Designing a minibinder for a Rhodovibrio DUF6314 protein

The target is a DUF6314 domain-containing protein from Rhodovibrio.

Target sequence: MPVYDLCAFFVGRWAIVREIEDRRAGVRHVMRGSGTFALPSGDPAGLLYDETVTWRPAGQEMTGTRRYRIANLAGARAEVLFDDGRPFHALDLSAGTCAVHHDCPPDVYDGLYRVLDTDRFTVRWAVTGPRKDSVLMTTFKREP

Starting minibinder: EDEDPSEPEPLNDDNPDIREALDMFPGLSWEGDTIQRSKLKATLYDKDGRKVAVIRGNKIRLKQ

Predicted structure:
């Protein structure tokens, strides 16, 4: 589904399911949690993304948190930044999908955004490197 | 938590929580990254000396 207003589409709270296939270790993980895109009062052209997920890699609950910045919002386009402001990737959802790429030498991150409807999108990452071979599929479902 | 941390050292850790953080979250890497430990936490740094993750017990906080 095309998205012409990223701010309007992203803003709010999303339920997350992340399926991780770690091909080097031969294991699969499922993470569950939430992600929130919020408008900070001091940044009229940006969103803050805060994520909290849990999973049980060896039967013990683990909790992970992360933050991204969504900067230079302009219609269907934005720049996704790490929390320290370093560039992660560009984003354009005007076609309802966006292939994205990030180099973290020696590793390579190839991603795909796909908007399914007004309340669901997915992000798939293929991660490859000397010690990495994994696929991460995250499904976002808007919470009421 | 103001403990005297160890010297930063190359990542060579078989700890599953550190390995999973490195493998699951974008921008974390085995090559060039270092780890610094204390009794309370492990801190991961990239090749440029920036903090990229903090691990305390069963909690992982990404700093990038």
């Amino acid at each position: 589904m095309p998205v012409y207003d990223l701010c309007a589409f992203f803003v709010g709270r999303w339920a997350i399911v992340r399926e991780i296939e770690d091909r080097r270790a031969g294991v699969r993980h499922v993470m569950r949690g939430s992600g929130t895109f919020a408008l900070p009062s001091g940044d009229p052209a940006g969103l803050l993304y805060d994520e909290t997920v849990t999973w049980r890699p060896a039967g013990q609950e683990m909790t992970g948190t992360r933050r991204y910045r969504i900067a230079n919002l302009a219609g269907a386009r934005a720049e996704v930044l790490f929390d320290d402001g370093r560039p992660f990737h560009a984003l354009d959802l005007s076609a309802g999908t966006c292939a994205v790429h990030h180099d973290c030498p020696p590793d390579v991150y190839d991603g795909l955004y796909r908007v399914l409807d007004t309340d669901r999108f997915t992000v798939r990452w293929a991660v490859t490197g000397p010690r990495k071979d994994s696929v991460l599929m995250t499904t976002f479902k808007r919470e009421p | 938590e103001d403990e005297d941390p160890s010297e930063p050292e190359p990542l060579n850790d078989d700890n599953p929580d550190i390995r999973e953080a490195l493998d699951m979250f974008p921008g974390l890497s085995w090559e060039g990254d270092t780890i610094q430990r204390s009794k309370l936490k492990a801190t991961l740094y990239d090749k440029d000396g920036r903090k990229v993750a903090v691990i305390r017990g069963n909690k992982i906080r990404l700093k990038q």

Every structure and binding effect described here is a computer prediction, and none is a measurement.

1. What comes of lysine in place of the binder's helix residue Leu22, glutamate in place of Ser29 and asparagine in place of Asp46? The variant ranks lower than the starting design, which remains the incumbent. Originally, Leu22's backbone hydrogen-bonds to target Lys132, while in the loops Ser29 hydrogen-bonds to target Asp107 and Asp46 forms a salt bridge with target Arg86. The variant has no reliable pose, but glutamate may repel Asp107, and neutral asparagine cannot form a salt bridge.

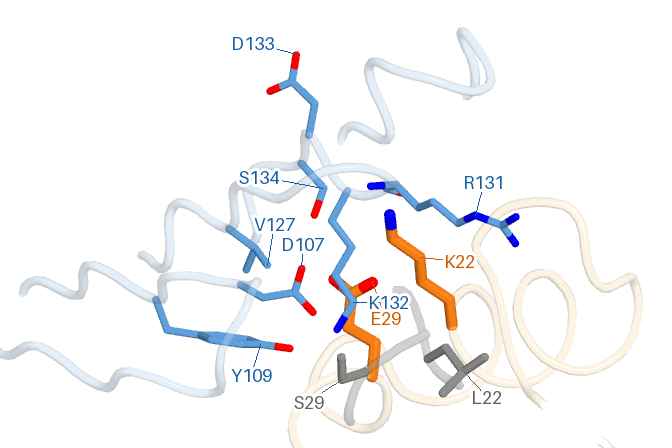
Glutamate at 29 and lysine at 22, laid onto the earlier pose near target Asp107 and Lys132, with old side chains gray, new ones orange and target residues blue. Here and below, any dashes link polar atoms that lie close in one sampled model; only those that persist from model to model count as bonds in the text.

2. How about arginine in place of Glu20, tryptophan in place of Phe25 and glutamine in place of Asn58? Predicted binding is much weaker. In the incumbent, helical Glu20 hydrogen-bonds to target His29 and Trp55, loop residue Phe25 rests on target Met31 and Arg66, and Asn58 hydrogen-bonds to target Glu61 and Thr63. No dependable complex emerges, perhaps because of the reversed charge or the bulkier ring.

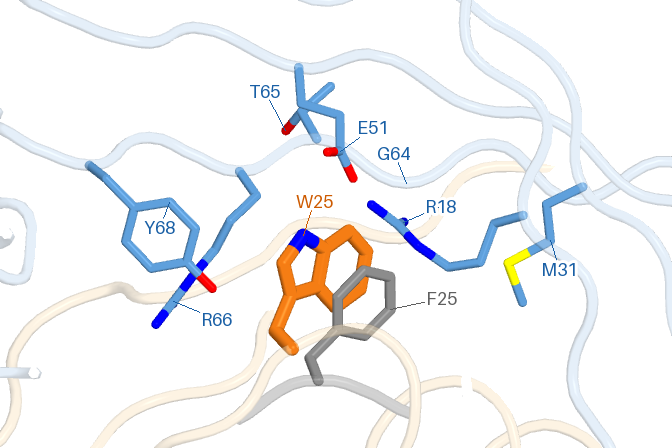
Tryptophan at 25, with target Met31, Gly64 and Arg66.

3. What happens with alanine in place of Ser29, glutamine in place of Trp30 and, on the binder's fourth strand, isoleucine in place of Leu62? The predicted effect is strongly positive, making this the new incumbent. Ala29 trades serine's bond to target Asp107 for a backbone bond to target Lys132. Where Trp30 lay against target Arg131 and Lys132, Gln30 meets target Cys104 and hydrogen-bonds to Asp107 and Tyr109. Ile62 keeps leucine's backbone pairing with target Thr65 and its packing against Arg66. Its branched side chain generally suits strands, though no swap can be credited alone.

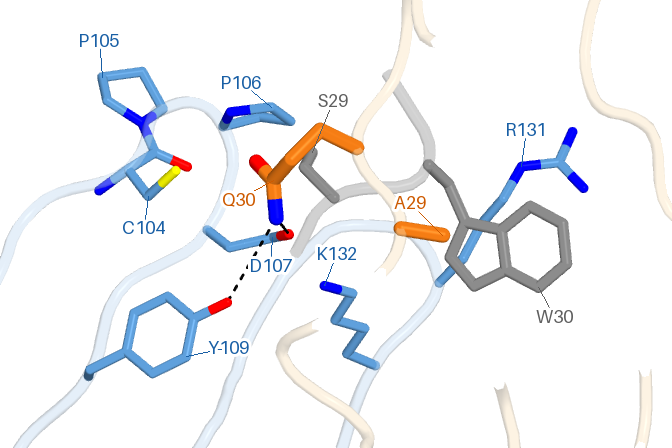
Glutamine at 30 and alanine at 29, with target Cys104, Asp107, Tyr109 and Lys132.

4. Where do valine in place of Phe25, glycine in place of Pro26 and valine in place of Ile62 lead? They rank far lower. The incumbent's Phe25 covers target Met31, Val53 and Trp55, and neighboring Pro26 sits against target Ser134 and Leu136. The variant's position is uncertain, but smaller side chains probably leave these largely nonpolar surfaces underfilled, and glycine may loosen the loop.

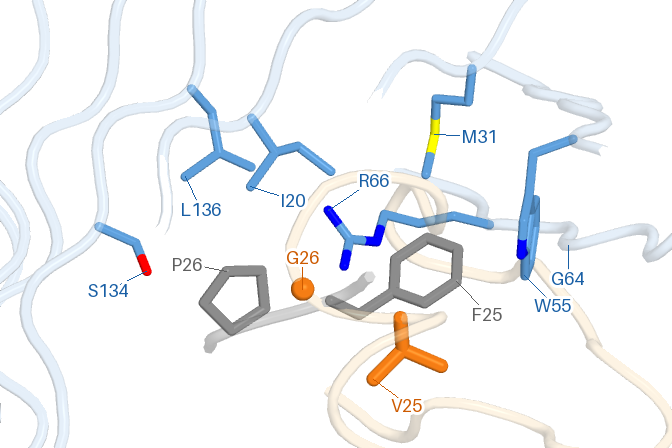
Glycine at 26 and valine at 25, laid onto the earlier pose near target Met31, Trp55 and Leu136.

5. How does the loop respond to glutamate in place of Pro26, isoleucine in place of Gly27 and lysine in place of Gln30? The combination is computed to be very unfavorable. Gly27's backbone had bonded to target Tyr109, as had Gln30. With no trustworthy pose, one can only infer that glutamate suits the surface near target Leu136 poorly, or that isoleucine crowds glycine's spot.

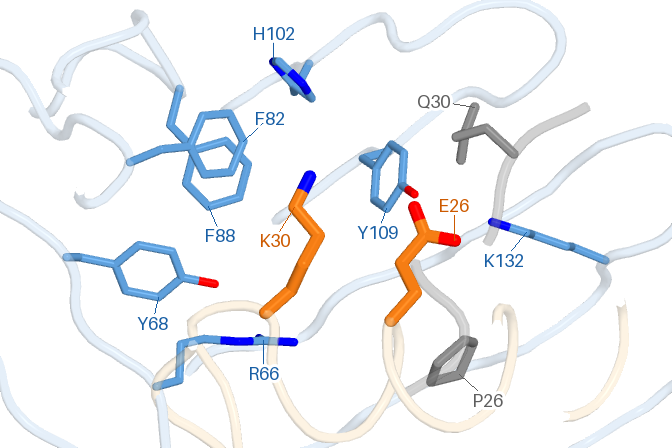
Lysine at 30 and glutamate at 26, laid onto the earlier pose near target Arg66, Tyr109 and Lys132.

6. What about tyrosine in place of Gln30, methionine in place of Asp46 and leucine in place of Ile62? Predicted binding weakens sharply, and no convincing complex forms. Tyrosine may not reproduce glutamine's bonds to target Asp107 and Tyr109, and leucine undoes the strand swap of round 3. Asp46 only grazes target Arg86 in the incumbent, so it has little direct contact to lose.

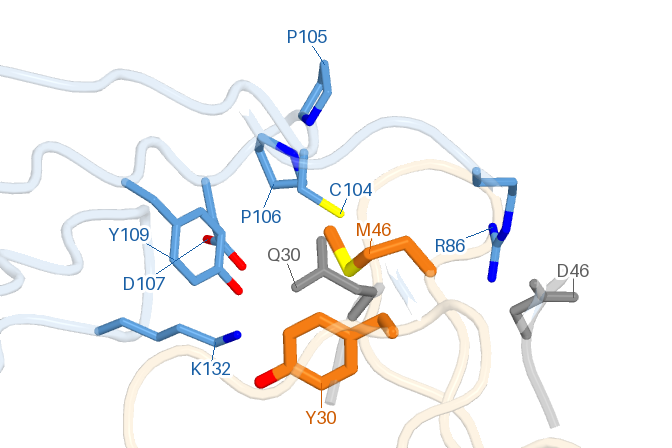
Tyrosine at 30 and methionine at 46, laid onto the earlier pose near target Arg86, Asp107 and Tyr109.

7. What follows from proline in place of Leu28, tyrosine in place of Arg50 and tyrosine in place of Arg61? The variant ranks far lower and cannot be placed with confidence. Leu28 and the strand residue Arg61 merely brush target Lys132 and Thr65, respectively, while Arg50, in a loop, leans on target Arg86 despite their like charges. These contacts do not explain so large a drop.

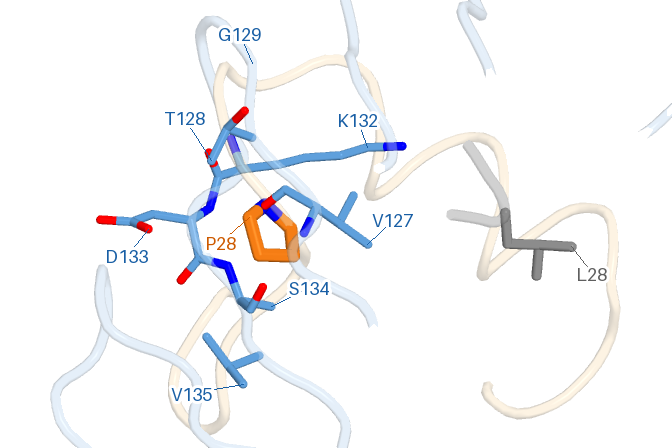
Proline at 28, laid onto the earlier pose near target Val127, Lys132 and Ser134.

8. How do arginine in place of Met24, tyrosine in place of Asp46 and threonine in place of Lys63 fare? The predicted effect is strongly negative. Met24, on the helix, had nestled among target Ile20, His29, Met31 and Trp55. In a shifted pose, Arg24 instead meets target Met62 and makes a backbone bond with Trp55, suggesting that charge fits the original patch poorly. Tyr46 reaches target Cys104, Thr63 loses lysine's faint touch on target Asp83, and the binder's Glu20 lets go of Trp55.

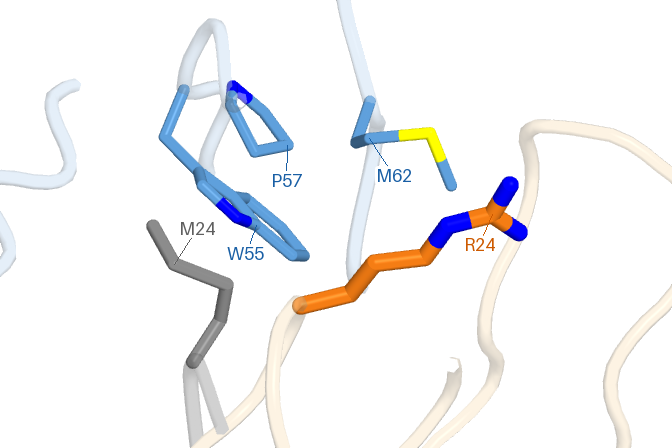
Arginine at 24, with the old binder laid onto the new pose near target Trp55, Pro57 and Met62.

9. What is the effect of leucine in place of Phe25, glutamate in place of Lys59 and phenylalanine in place of Ile62? Predicted binding is much weaker. The pose shifts, and Leu25 makes no lasting contact where phenylalanine covered target Met31, Val53 and Trp55, so hydrophobicity alone may not suffice there. On the strand, position 59 stays marginal, while Phe62 retains the pairing with target Thr65 and adds packing against Gly64.

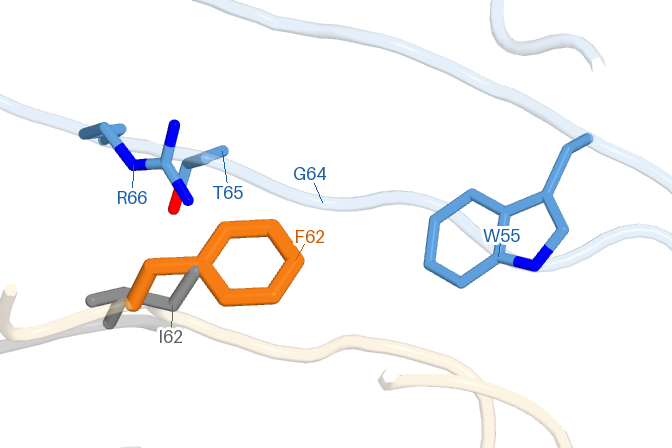
Phenylalanine at 62, with target Gly64, Thr65 and Arg66.

10. What results from phenylalanine in place of Leu28, phenylalanine in place of Arg50 and alanine in place of Ile60? The set is computed to be highly unfavorable, with no settled pose. Ile60 had rested on target Trp55 while pairing its backbone with target Thr63 and Thr65. Alanine offers less packing and favors strands less, although either new ring could also be responsible.

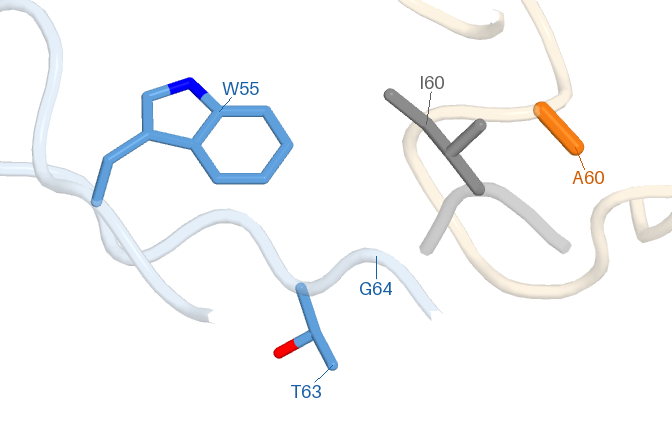
Alanine at 60, laid onto the earlier pose near target Trp55, Thr63 and Gly64.

11. How does the binder take leucine in place of Asp13, alanine in place of Gly27 and glutamate in place of Asn58, all in loops? It ranks far lower, without a credible pose. Leucine cannot keep Asp13's salt bridge to target Arg131, and alanine may crowd the approach to target Tyr109. Glutamate also lacks the side-chain donor with which Asn58 presumably bonds to the backbone of target Glu61.

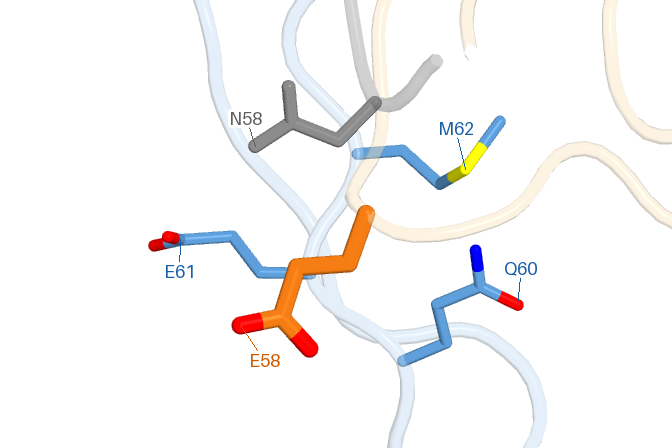
Glutamate at 58, with target Gln60, Glu61 and Met62.

12. What about serine in place of Ala29, tryptophan in place of Gln30 and tyrosine in place of Lys63? Predicted binding is stronger, and this variant becomes the incumbent. Ser29 regains its hydrogen bond to target Asp107, and Trp30 gives up glutamine's bonds to lie against target Arg131 and Lys132 again, a common arrangement for aromatic rings. Tyr63 only skims target Asp83 and Asp84. Elsewhere, the binder's Asp23 gains a salt bridge to Lys132, while its Glu20 moves from target Trp55 to His29. Since two swaps restore starting residues, Ala29 and Gln30 are evidently not required for a high rank.

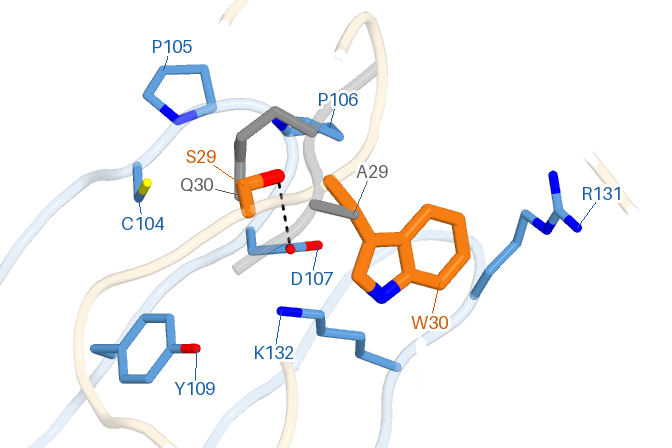
Tryptophan at 30 and serine at 29, with target Asp107, Arg131 and Lys132.

13. What happens with tyrosine in place of Met24, tryptophan in place of Phe25 and phenylalanine in place of Leu28? The predicted effect is heavily negative, and the binder finds no reliable position. In the incumbent, Met24 and Phe25 share target Met31 and Trp55, while Leu28 packs against target Arg66 and makes backbone bonds with Tyr109 and Lys132. Enlarging all three probably overfills the space.

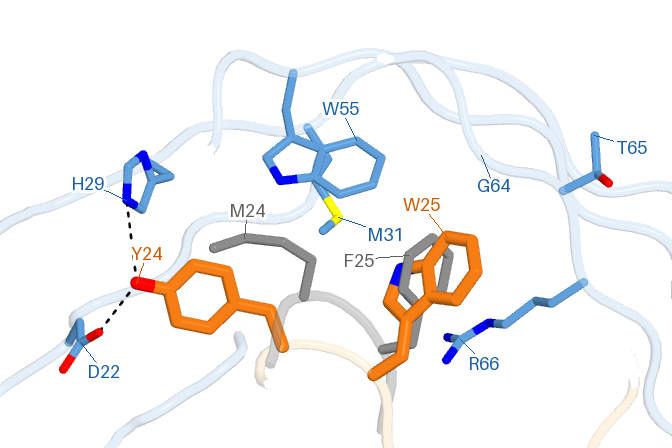
Tryptophan at 25 and tyrosine at 24, with target His29, Met31, Trp55 and Arg66.

14. Where do leucine in place of Met24, valine in place of Pro26 and glutamate in place of Ile62 leave the design? It ranks far lower. The binder docks differently, with Leu24 keeping only target His29 from methionine's patch. Val26 loses proline's hold on target Trp125 and Leu136, and Glu62 loses the pairing with target Thr65. Methionine's flexibility and proline's rigidity may both matter to the fit.

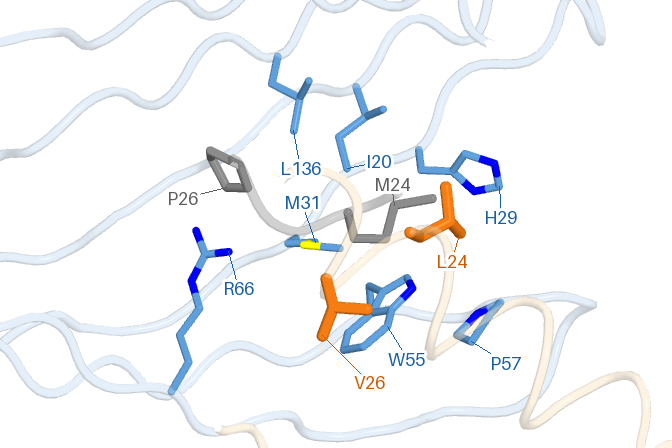
Leucine at 24 and valine at 26, with target His29, Met31, Trp55 and Leu136.

15. How do aspartate in place of Glu31 and, at the binder's tail, phenylalanine in place of Tyr63 and lysine in place of Gln64 perform? They are computed to be very unfavorable. Glu31 had formed a salt bridge with target Arg131, which the shorter aspartate hardly reaches. Neither new tail residue holds a contact, whereas Gln64 had bonded to target Arg66 and Arg86 and rested on Phe82. Those arginines plausibly repel lysine.

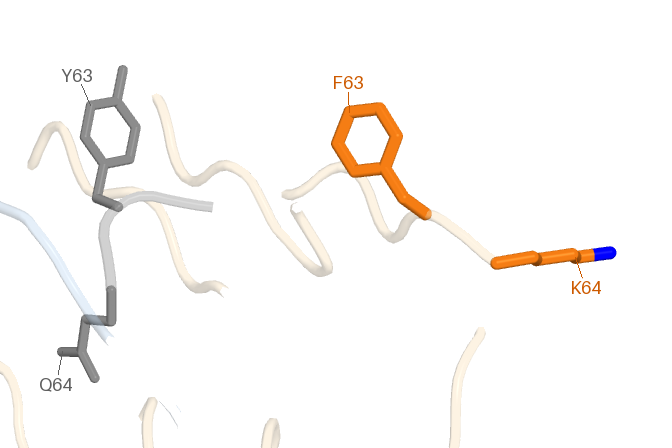
Lysine at 64 and phenylalanine at 63, with the old binder laid onto the new pose and no target residue close enough to draw.

16. What comes of asparagine in place of Glu20, asparagine in place of Gly27 and glutamate in place of Leu28? Predicted binding falls steeply, and the pose is uncertain. Glu20 had rested on target His29, and Leu28 on target Arg66. Gly27 lies just within reach of target Phe82, Phe88, His102 and Tyr109, surroundings that may leave no room for a side chain.

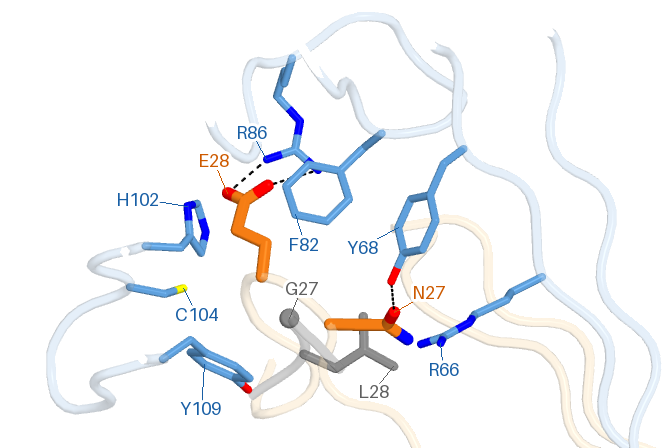
Glutamate at 28 and asparagine at 27, with target Arg66, Phe82, His102 and Tyr109.

17. What about leucine in place of Arg50, aspartate in place of Ile60 and lysine in place of Arg61? The variant ranks far lower, with no dependable pose. Leucine removes a like charge beside target Arg86, and lysine conserves the charge at a marginal position. Aspartate, a poor strand former, is a plausible cause, since it could disturb Ile60's pairing with target Thr63 and Thr65.

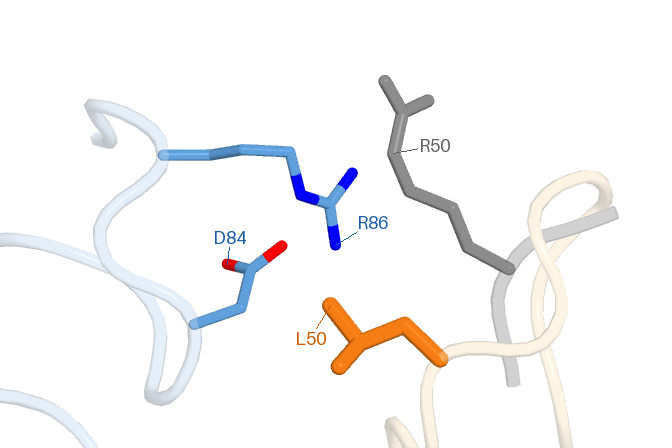
Leucine at 50, with target Asp84 and Arg86.

18. How do tyrosine in place of Phe25, glutamate in place of Trp30 and histidine in place of Ile60 turn out? The predicted effect is strongly negative. Of phenylalanine's partners, Tyr25 keeps only target Met31, perhaps because its hydroxyl displaces the ring. Glu30 still meets target Lys132 but loses Arg131, and the binder's Asp23 loses its salt bridge. His60 preserves the strand pairing and adds packing against target Trp55 and Met62.

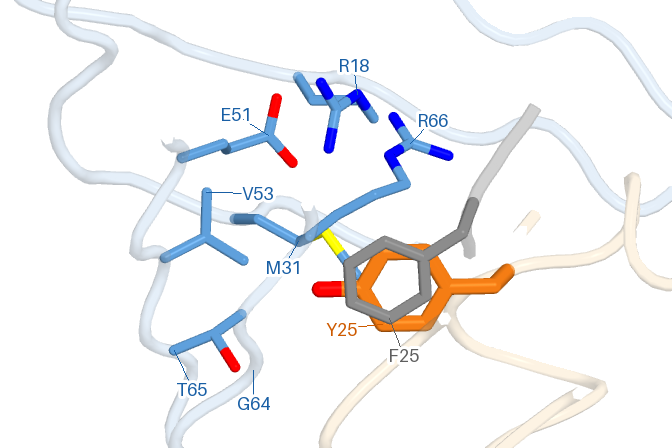
Tyrosine at 25, with target Met31, Val53 and Arg66.

The best design overall comes from round 12, with a confidently modelled interface and predicted binding much stronger than at the start.

Final minibinder: EDEDPSEPEPLNDDNPDIREALDMFPGLSWEGDTIQRSKLKATLYDKDGRKVAVIRGNKIRIYQ

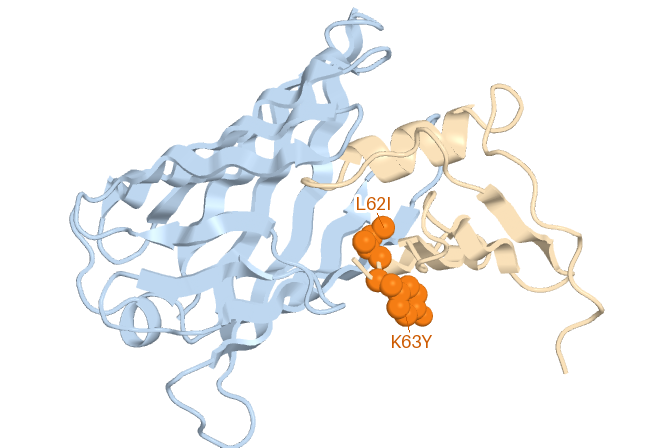
The final complex, with the target pale blue, the binder pale orange and side chains that differ from the start as orange spheres.

Only Ile62 and Tyr63 differ from the starting binder. Their direct contacts do little to explain the gain, and because swaps always come in threes, preferences at single positions remain inferences.

The predictions favor a binder with a precisely sized hydrophobic core: Met24 and Phe25 over target Met31 and Trp55, Pro26 against target Trp125 and Leu136, a compact Gly27, and Leu28 against target Arg66. They also favor strand pairing with target Thr63 and Thr65, carried by the binder's Ile60 and Ile62 and flanked by the neutral amides Asn58 and Gln64. Near target Arg131 and Lys132, they favor acidic Asp13, Asp23 and Glu31 alongside aromatic Trp30, with Ser29 bonding to target Asp107.

Lower-ranked variants argue against resizing Phe25, adding a side chain at 27, or putting charges in the core or at 60 and 62. Even the like-charged Arg50 is best left alone on this evidence, since every variant replacing it ranks far lower.